# Reshaping a nanobody against bacterial ribosomal protein bS6

A leucine on a helix, its hydrophobic side chain surrounded by charged and polar neighbours, marked the site this nanobody faced on bS6, a protein of the bacterial small ribosomal subunit. All structures and binding outcomes here were computed predictions, and none was measured in the laboratory.

Target sequence: MALRPYETMIVFDTTVDAQSIQQALDRALETIRNHGGSPGALDRWGKRPLAYEIKKRKEGYYVVVEFAGESSTVDELDRILTLSDEVLRFKILRRHDRAPARVAAEA

Starting nanobody: QVQLQESGGGLVQAGGSLRLSCAASGNISSLRSRGWYRQAPGKEREFVAAINWNGRTNYADSVKGRFTISRDNAKNTVYLQMNSLKPEDTAVYYCASGLGDYWGQGTQVTVSS

In silico complex, binder last:
């Protein structure tokens, strides 16, 4: 079954400590690996204003993760991020105009 | 300390409906998501539905179209509306926060034929 390119933008709650944010990010990456996917590029945009307040927060910590995966990868990632209280919002998009993300096992 | 209390379980005929509630109390300022899980006798606990603070929902395939999760933030309560119930839905239903940081004691749902 062919892997397809995806990206997810994750907005973390800046009122939790950095270790909690990193643990939540690591859990998302682990979910991708454990459900048939392969994480690729990770881009930390850092703290940015939210377009609107979320639970009285005016900013979030933005990370974009590229990954290769299949539908089961995306379904489980969606579930895990929905249940992650460190996450203010997220969006998972299929990148149909791009090559699949690099698989870490190729290194 | 966070406490979760389920209510609304009971006995219902196949095809019927029940509405479960999960009220949260204690230091709940960090709670953003709640989920429902269920465990039938002799089976592993399985995910049913989740809702986060932003109203995003996620459902197990086995309940899509029949169950609806919702929340009332003023009451710190999450609901599971269960329609078109089947005997296979018979289980103890648990409310949980996040990825299982806090759990309720469970409420029995029994669907008779």
């Amino acid at each position: 079954m062919a892997l397809r390119p995806y990206e997810t933008m994750i907005v973390f709650d800046t009122t939790v400590d950095a270790q909690s944010i990193q643990q939540a990010l690591d859990r998302a990456l682990e979910t991708i690996r454990n459900h048939g996917g392969s994480p690729g590029a990770l881009d930390r945009w850092g703290k940015r204003p939210l377009a609107y307040e979320i639970k009285k927060r005016k900013e979030g910590y933005y990370v974009v993760v590229e990954f290769a995966g299949e539908s089961s990868t995306v379904d489980e990632l969606d579930r895990i991020l929905t249940l992650s209280d460190e996450v203010l919002r997220f969006k998972i998009l299929r990148r149909h105009d791009r090559a699949p993300a690099r698989v870490a096992a190729e290194a | 300390q966070v406490q979760l209390q389920e209510s609304g379980g009971g006995l219902v005929q196949a095809g019927g409906s029940l509405r479960l509630s999960c009220a949260a109390s204690g230091n709940i300022s960090s709670l953003r998501s709640r989920g429902w899980y269920r465990q039938a006798p002799g089976k592993e606990r399985e995910f049913v539905a989740a809702i986060n603070w932003n109203g995003r929902t996620n459902y197990a395939d086995s309940v899509k179209g029949r169950f609806t999760i919702s929340r009332d933030n003023a009451k710190n309560t999450v609901y599971l509306q269960m329609n078109s119930l089947k005997p296979e839905d018979t289980a103890v239903y648990y409310c949980a926060s996040g990825l299982g940081d806090y759990w309720g004691q469970g409420t029995q749902v029994t669907v008779s034929s």

Residues were numbered sequentially along each chain, not by an antibody scheme. The leucine, target Leu83, initially met all three binding loops of the nanobody, through Ser33 in CDR1, Ala50 in CDR2 and Leu99 in CDR3. Nearby, binder Arg32 formed a salt bridge with target Asp13, as did binder Arg56 with target Asp78.

Step 1. R56Q/L99I was predicted to weaken binding relative to the starting design, which remained the current lead. Binder Gln56 still lay against target Phe90 but lacked arginine's hydrogen bond to that residue's backbone and its salt bridge to target Asp78. Ile99 kept leucine's partners, so the losses at position 56 were the likelier cause, though neither swap was tested alone.

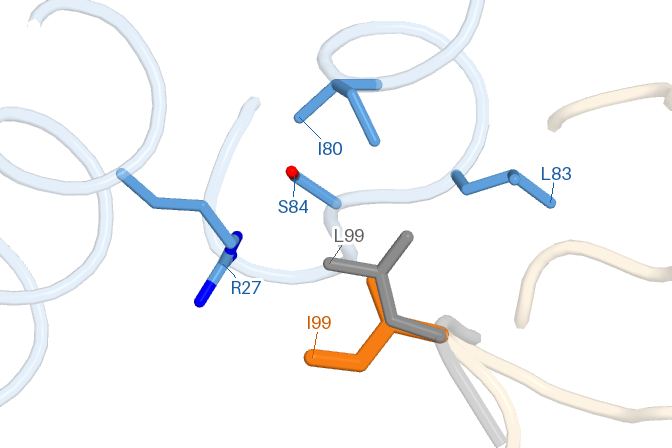
L99I beside target Arg27, Ile80, Leu83 and Ser84, with the old side chain gray, the new one orange and target residues blue. These views use one predicted model apiece and draw its polar contacts as dashes; some don't hold up in repeat predictions, and the text doesn't count them.

Step 2. N54M/R56H gave a better predicted binder and became the current lead. In CDR2, Asn54 had lacked a consistent partner, whereas the longer, nonpolar Met54 reached target Ile54 and Arg89. Binder His56 replaced the salt bridge to target Asp78 with a hydrogen bond and rested on target Thr82 and Phe90. Binder Arg32 also moved its salt bridge from target Asp13 to Asp85. Added packing from either swap could have explained the gain.

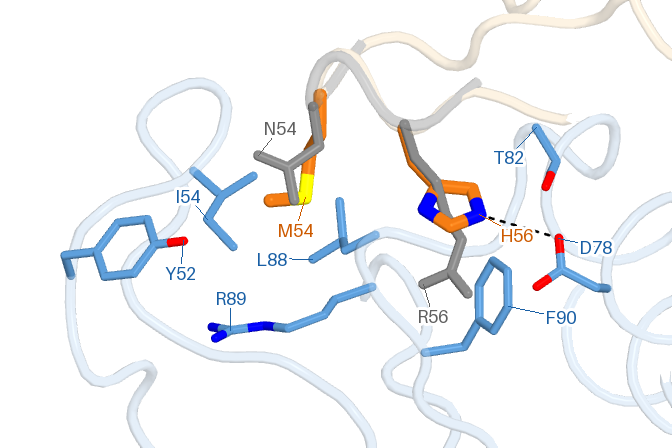
N54M/R56H among target Ile54, Asp78, Thr82, Arg89 and Phe90.

Step 3. S33A was predicted to strengthen binding and was carried forward. Binder Ala33 gave up serine's side-chain hydrogen bonds to target Asp85 and the target Leu83 backbone, while keeping its packing on Leu83 and its own backbone bond to Asp85. Burying a hydroxyl means stripping it of water, a cost that serine's bonds may not have repaid.

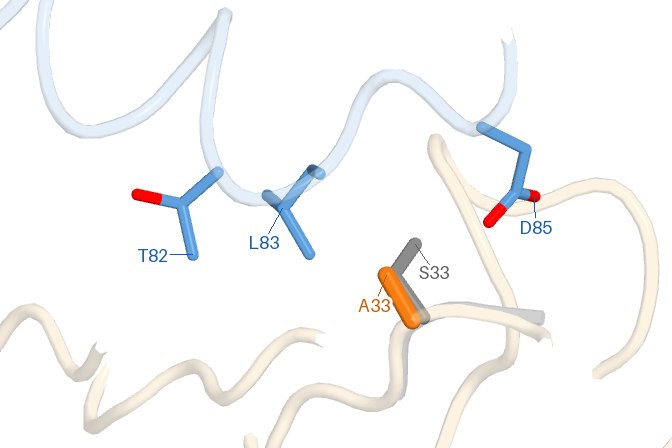
S33A beside target Thr82, Leu83 and Asp85.

Step 4. I51Q was expected to hurt and was set aside. This CDR2 position only grazed target Thr82 with either side chain, so the contacts offered no explanation.

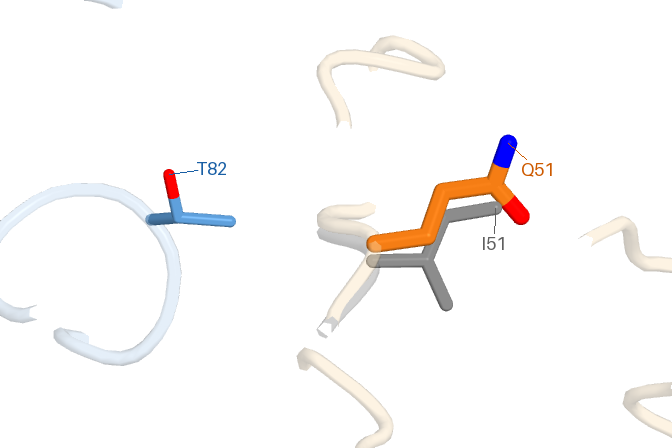
I51Q near target Thr82.

Step 5. I51Q/D101T was predicted to be advantageous, and both swaps entered the current lead. Comparison with step 4 pointed to D101T, at least alongside Gln51, yet neither residue at this CDR3 position consistently touched the target. Elsewhere, binder Arg32 returned its salt bridge to target Asp13 and hydrogen-bonded to the target Asp85 backbone. Removing a negative charge may have acted indirectly, through loop shape or electrostatics.

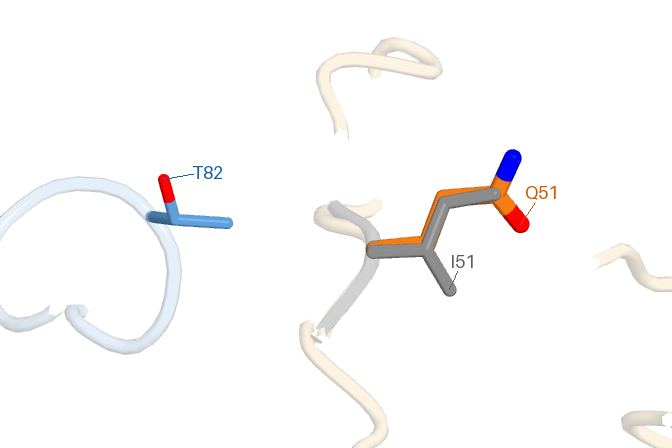
The I51Q swap of I51Q/D101T, with target Thr82.

Step 6. R32T/L99F made a much poorer predicted binder. The short Thr32 in CDR1 still touched target Asp85 but lost the bond to its backbone and the salt bridge to target Asp13. Binder Phe99 added target Ile80 and Ser84 to leucine's contacts. That wider packing either failed to make up for the arginine or crowded the site itself.

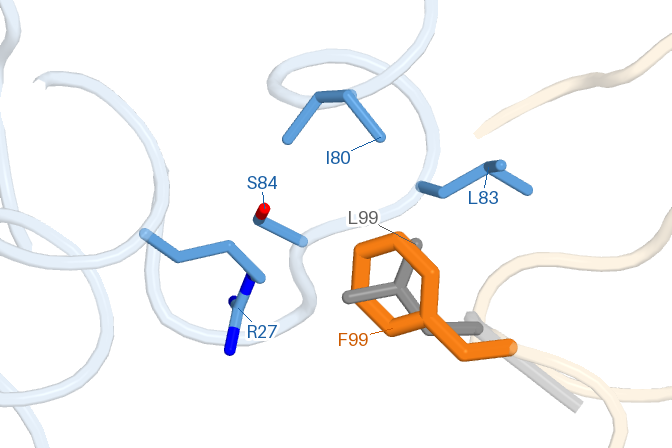
L99F beside target Arg27, Ile80, Leu83 and Ser84.

Step 7. Restoring two starting residues with A33S/Q51I was predicted to weaken binding. Binder Ser33 regained its hydrogen bonds to target Leu83 and Asp85, while Ile51 stayed at the fringe of the interface. The result agreed with the preference for alanine in step 3, although Q51I could have contributed.

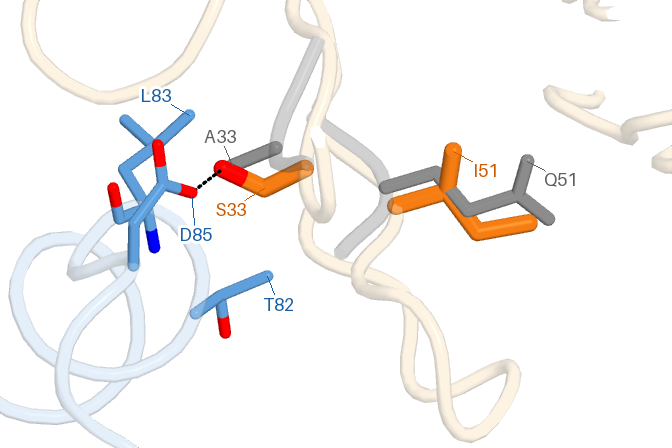
A33S/Q51I with target Thr82, Leu83 and Asp85.

Step 8. R32S/G98A was predicted to be severely damaging. Binder Ser32 hydrogen-bonded to target Asp85 but had neither the length nor the charge to pair with target Asp13. In CDR3, Ala98 only skimmed target Leu83 and Asp85, as glycine had. The missing arginine was the more visible cause, but replacing glycine could also have strained the loop.

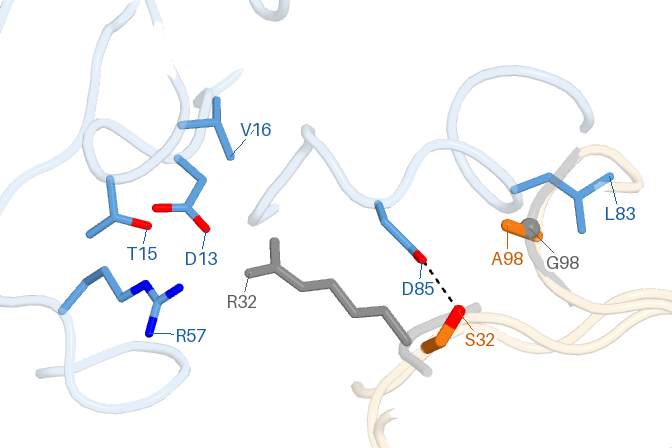
R32S/G98A among target Asp13, Arg57, Leu83 and Asp85.

Step 9. A poorer predicted binder came from R32N/M54Y. Binder Asn32 merely rested on target Asp85, without arginine's polar bonds. Binder Tyr54 lay against target Arg89, leaving the target Ile54 and Lys55 patch that methionine had covered in the current lead. Either loss could have mattered.

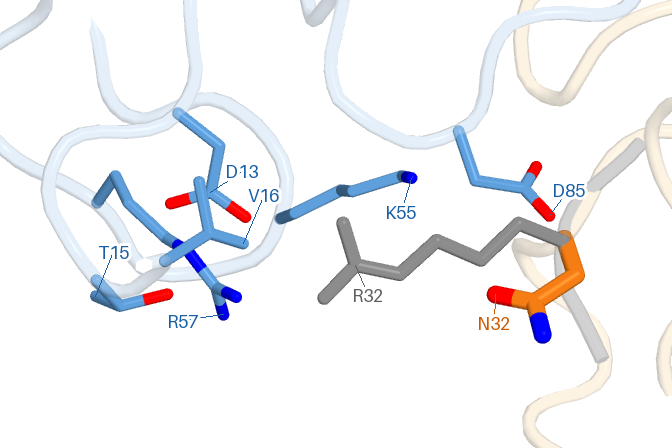
R32N near target Asp13, Lys55, Arg57 and Asp85.

Step 10. G98K was expected to hurt. Binder Gly98 had hardly met the target, whereas Lys98 formed a salt bridge with target Asp85. The new pairing was apparently worth less than its cost, perhaps in immobilizing a long side chain or giving up a backbone shape that suited glycine.

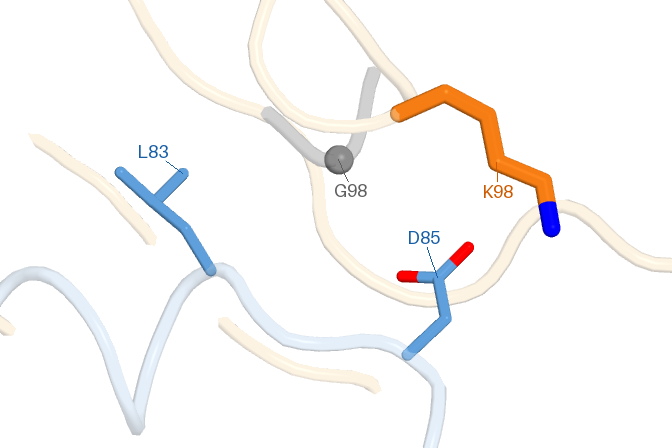
G98K beside target Leu83 and Asp85.

Step 11. R32N/N58E was predicted to weaken binding greatly. The variant could not be placed reliably on the target, so its contacts were unknown. In CDR2, Asn58 had hydrogen-bonded to target Asp78 and leaned on target Arg79 and Thr82. A glutamate there might have repelled Asp78, compounding the loss of binder Arg32.

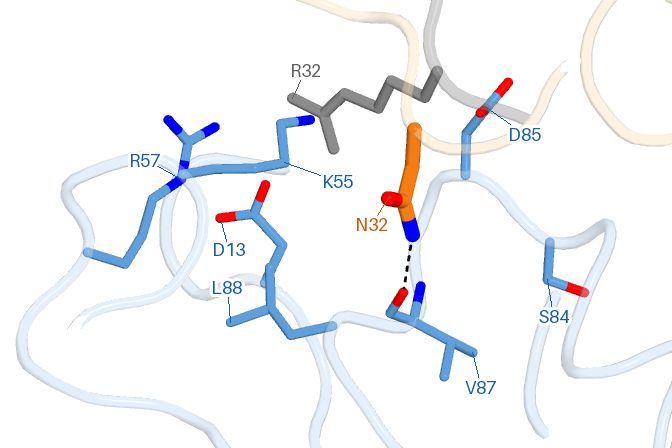
R32N with target Asp13, Lys55, Arg57 and Asp85.

Step 12. M54N/H56R, the reverse of step 2, gave a much poorer predicted binder. Binder Asn54 hydrogen-bonded to the target Leu88 backbone instead of covering target Ile54 and Lys55. Binder Arg56 recovered the salt bridge with target Asp78 but left target Thr82. Across this pair, packing again seemed more valuable than the polar contacts that replaced it.

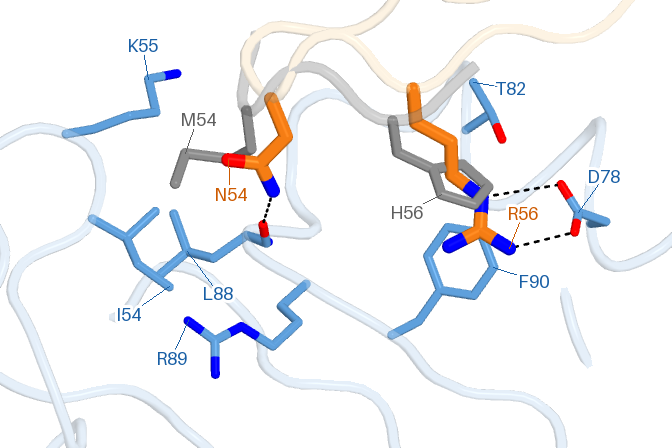
M54N/H56R among target Ile54, Lys55, Asp78, Thr82, Leu88 and Phe90.

Step 13. Q51I/M54N was expected to hurt badly. Binder Asn54 made the same exchange of packing for a bond to the target Leu88 backbone, while Ile51 scarcely reached target Thr82. Sharing M54N with step 12 suggested that the methionine mattered, though neither step isolated it.

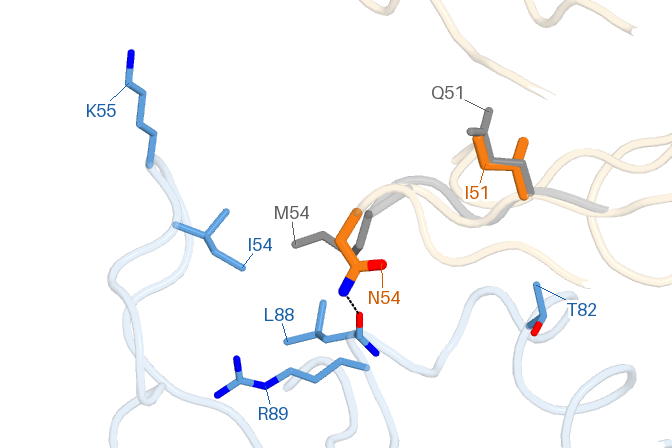
Q51I/M54N with target Ile54, Lys55, Thr82 and Leu88.

Step 14. R32E/N58T was predicted to be highly damaging. Reversing the charge at binder position 32 removed the salt bridge to target Asp13 and set a carboxylate beside target Asp85, where repulsion was likely. Binder Thr58 stayed against target Arg79 and Thr82 but lost the hydrogen bond to target Asp78, a possible further penalty.

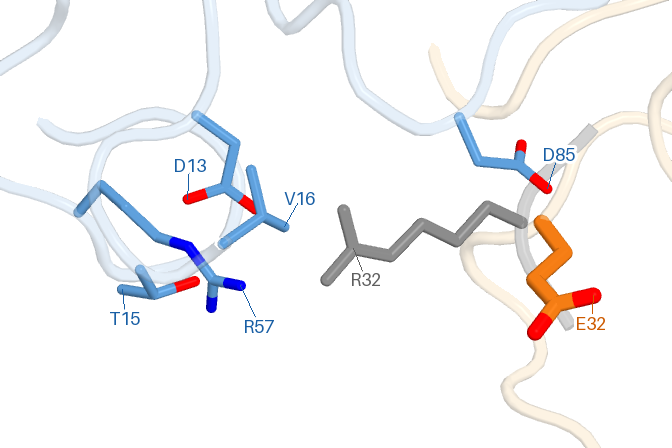
R32E near target Asp13, Arg57 and Asp85.

Step 15. On its own, N52E was predicted to weaken binding sharply. Asn52 in CDR2 had sat against target Thr82, and no dependable arrangement of the complex emerged with Glu52. A longer, charged side chain may have been hard to accommodate so close to the target helix.

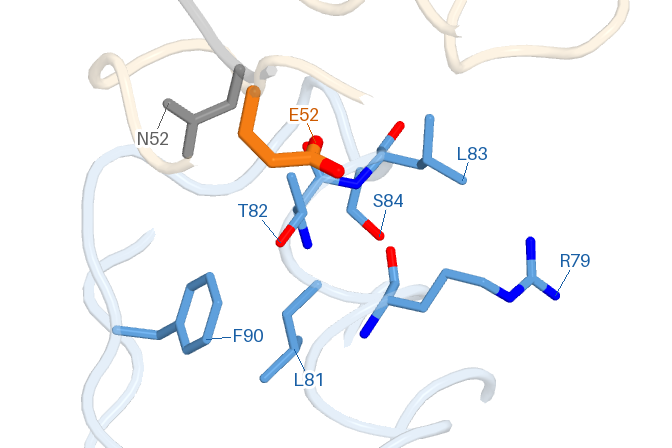
N52E laid onto the earlier design's pose, with target Arg79, Thr82, Leu83 and Phe90.

Step 16. R32H/N58R produced a far poorer predicted binder. Binder His32 touched target Lys55 and Asp85 without reproducing arginine's polar bonds. Binder Arg58 gained a salt bridge with target Asp75 but no longer hydrogen-bonded to target Asp78. The new charge pair apparently could not offset what the two swaps removed.

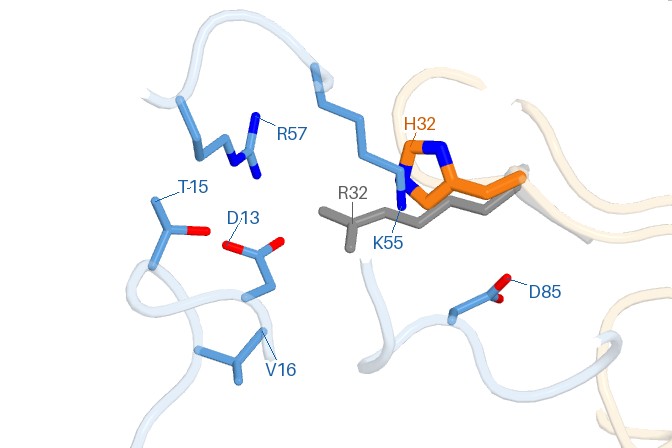
R32H beside target Asp13, Lys55, Arg57 and Asp85.

Step 17. A33M/L99I was expected to hurt severely. The modelled complex was too uncertain for its contacts to be read. Binder Ala33 had sat directly against target Leu83, with its backbone bonded to target Asp85, so methionine plausibly lacked room. A contribution from Ile99 could not be excluded.

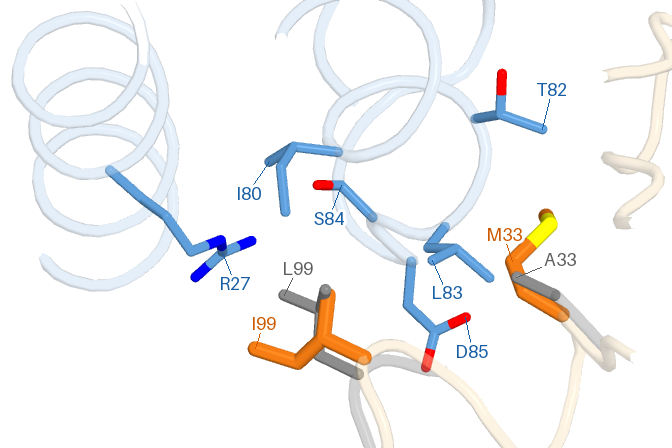
A33M/L99I among target Arg27, Thr82, Leu83 and Asp85.

Step 18. N52R/N58L was predicted to be very damaging, and the nanobody's position on the target was left unresolved. Binder Leu58 had no side-chain group to replace asparagine's hydrogen bond to target Asp78, and binder Arg52 put a long side chain where asparagine had met target Thr82. Together with step 15, this hinted that position 52 disfavored long side chains of either charge.

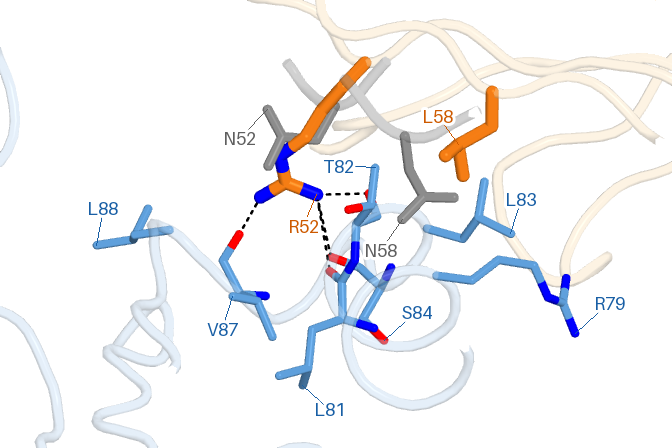
N52R/N58L with target Arg79, Thr82, Leu83 and Leu88.

Step 19. R32K/L99I was a poorer predicted binder than the current lead. Binder Lys32 kept the positive charge and still touched target Asp85, but lost the bond to its backbone and the salt bridge to target Asp13. Binder Ile99 retained target Arg27 and Leu83. Arginine's broad guanidinium group may have offered a geometry that lysine could not, although isoleucine's different branching might also have carried a cost.

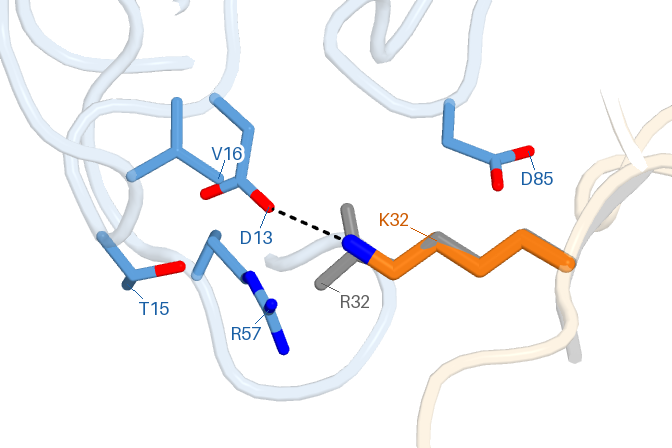
R32K near target Asp13, Arg57 and Asp85.

The best design overall came from step 5. It carried S33A/I51Q/N54M/R56H/D101T and was a far better predicted binder than the starting nanobody, with a confidently modelled interface.

Final nanobody: QVQLQESGGGLVQAGGSLRLSCAASGNISSLRARGWYRQAPGKEREFVAAQNWMGHTNYADSVKGRFTISRDNAKNTVYLQMNSLKPEDTAVYYCASGLGTYWGQGTQVTVSS

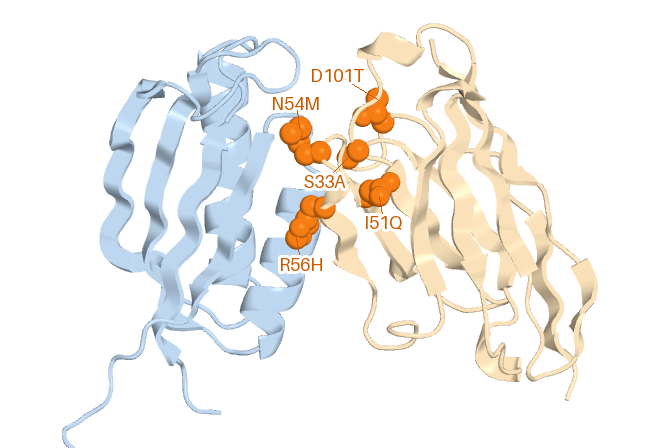
The whole final complex, with the target pale blue, the binder pale orange and side chains that differ from the start as orange spheres.

The predictions favored a binder that surrounded target Leu83 with nonpolar side chains: small ones at binder Ala33 and Ala50, and Leu99, which also lay against target Arg27. They favored arginine at binder position 32, linking target Asp13 to the target Asp85 backbone. Every variant without it fared worse, although each also carried a second swap.

In CDR2, the favored combination was a compact Asn52 against target Thr82, a flexible, nonpolar Met54 over target Ile54 and Lys55, and His56 and Asn58 as hydrogen-bond partners for target Asp78. Binder Trp53 and framework Phe47 added aromatic packing but, like Ala50, were never varied. Binder Thr101 was preferred to aspartate alongside Gln51, for reasons the contacts did not settle.

The predictions argued against long, charged side chains at binder position 52, lysine at 98 and, less directly, bulk at 33 and acidic residues facing target Asp78 or Asp85. They generally favored preserving close packing and the Arg32 contacts over adding a hydrogen bond or salt bridge elsewhere.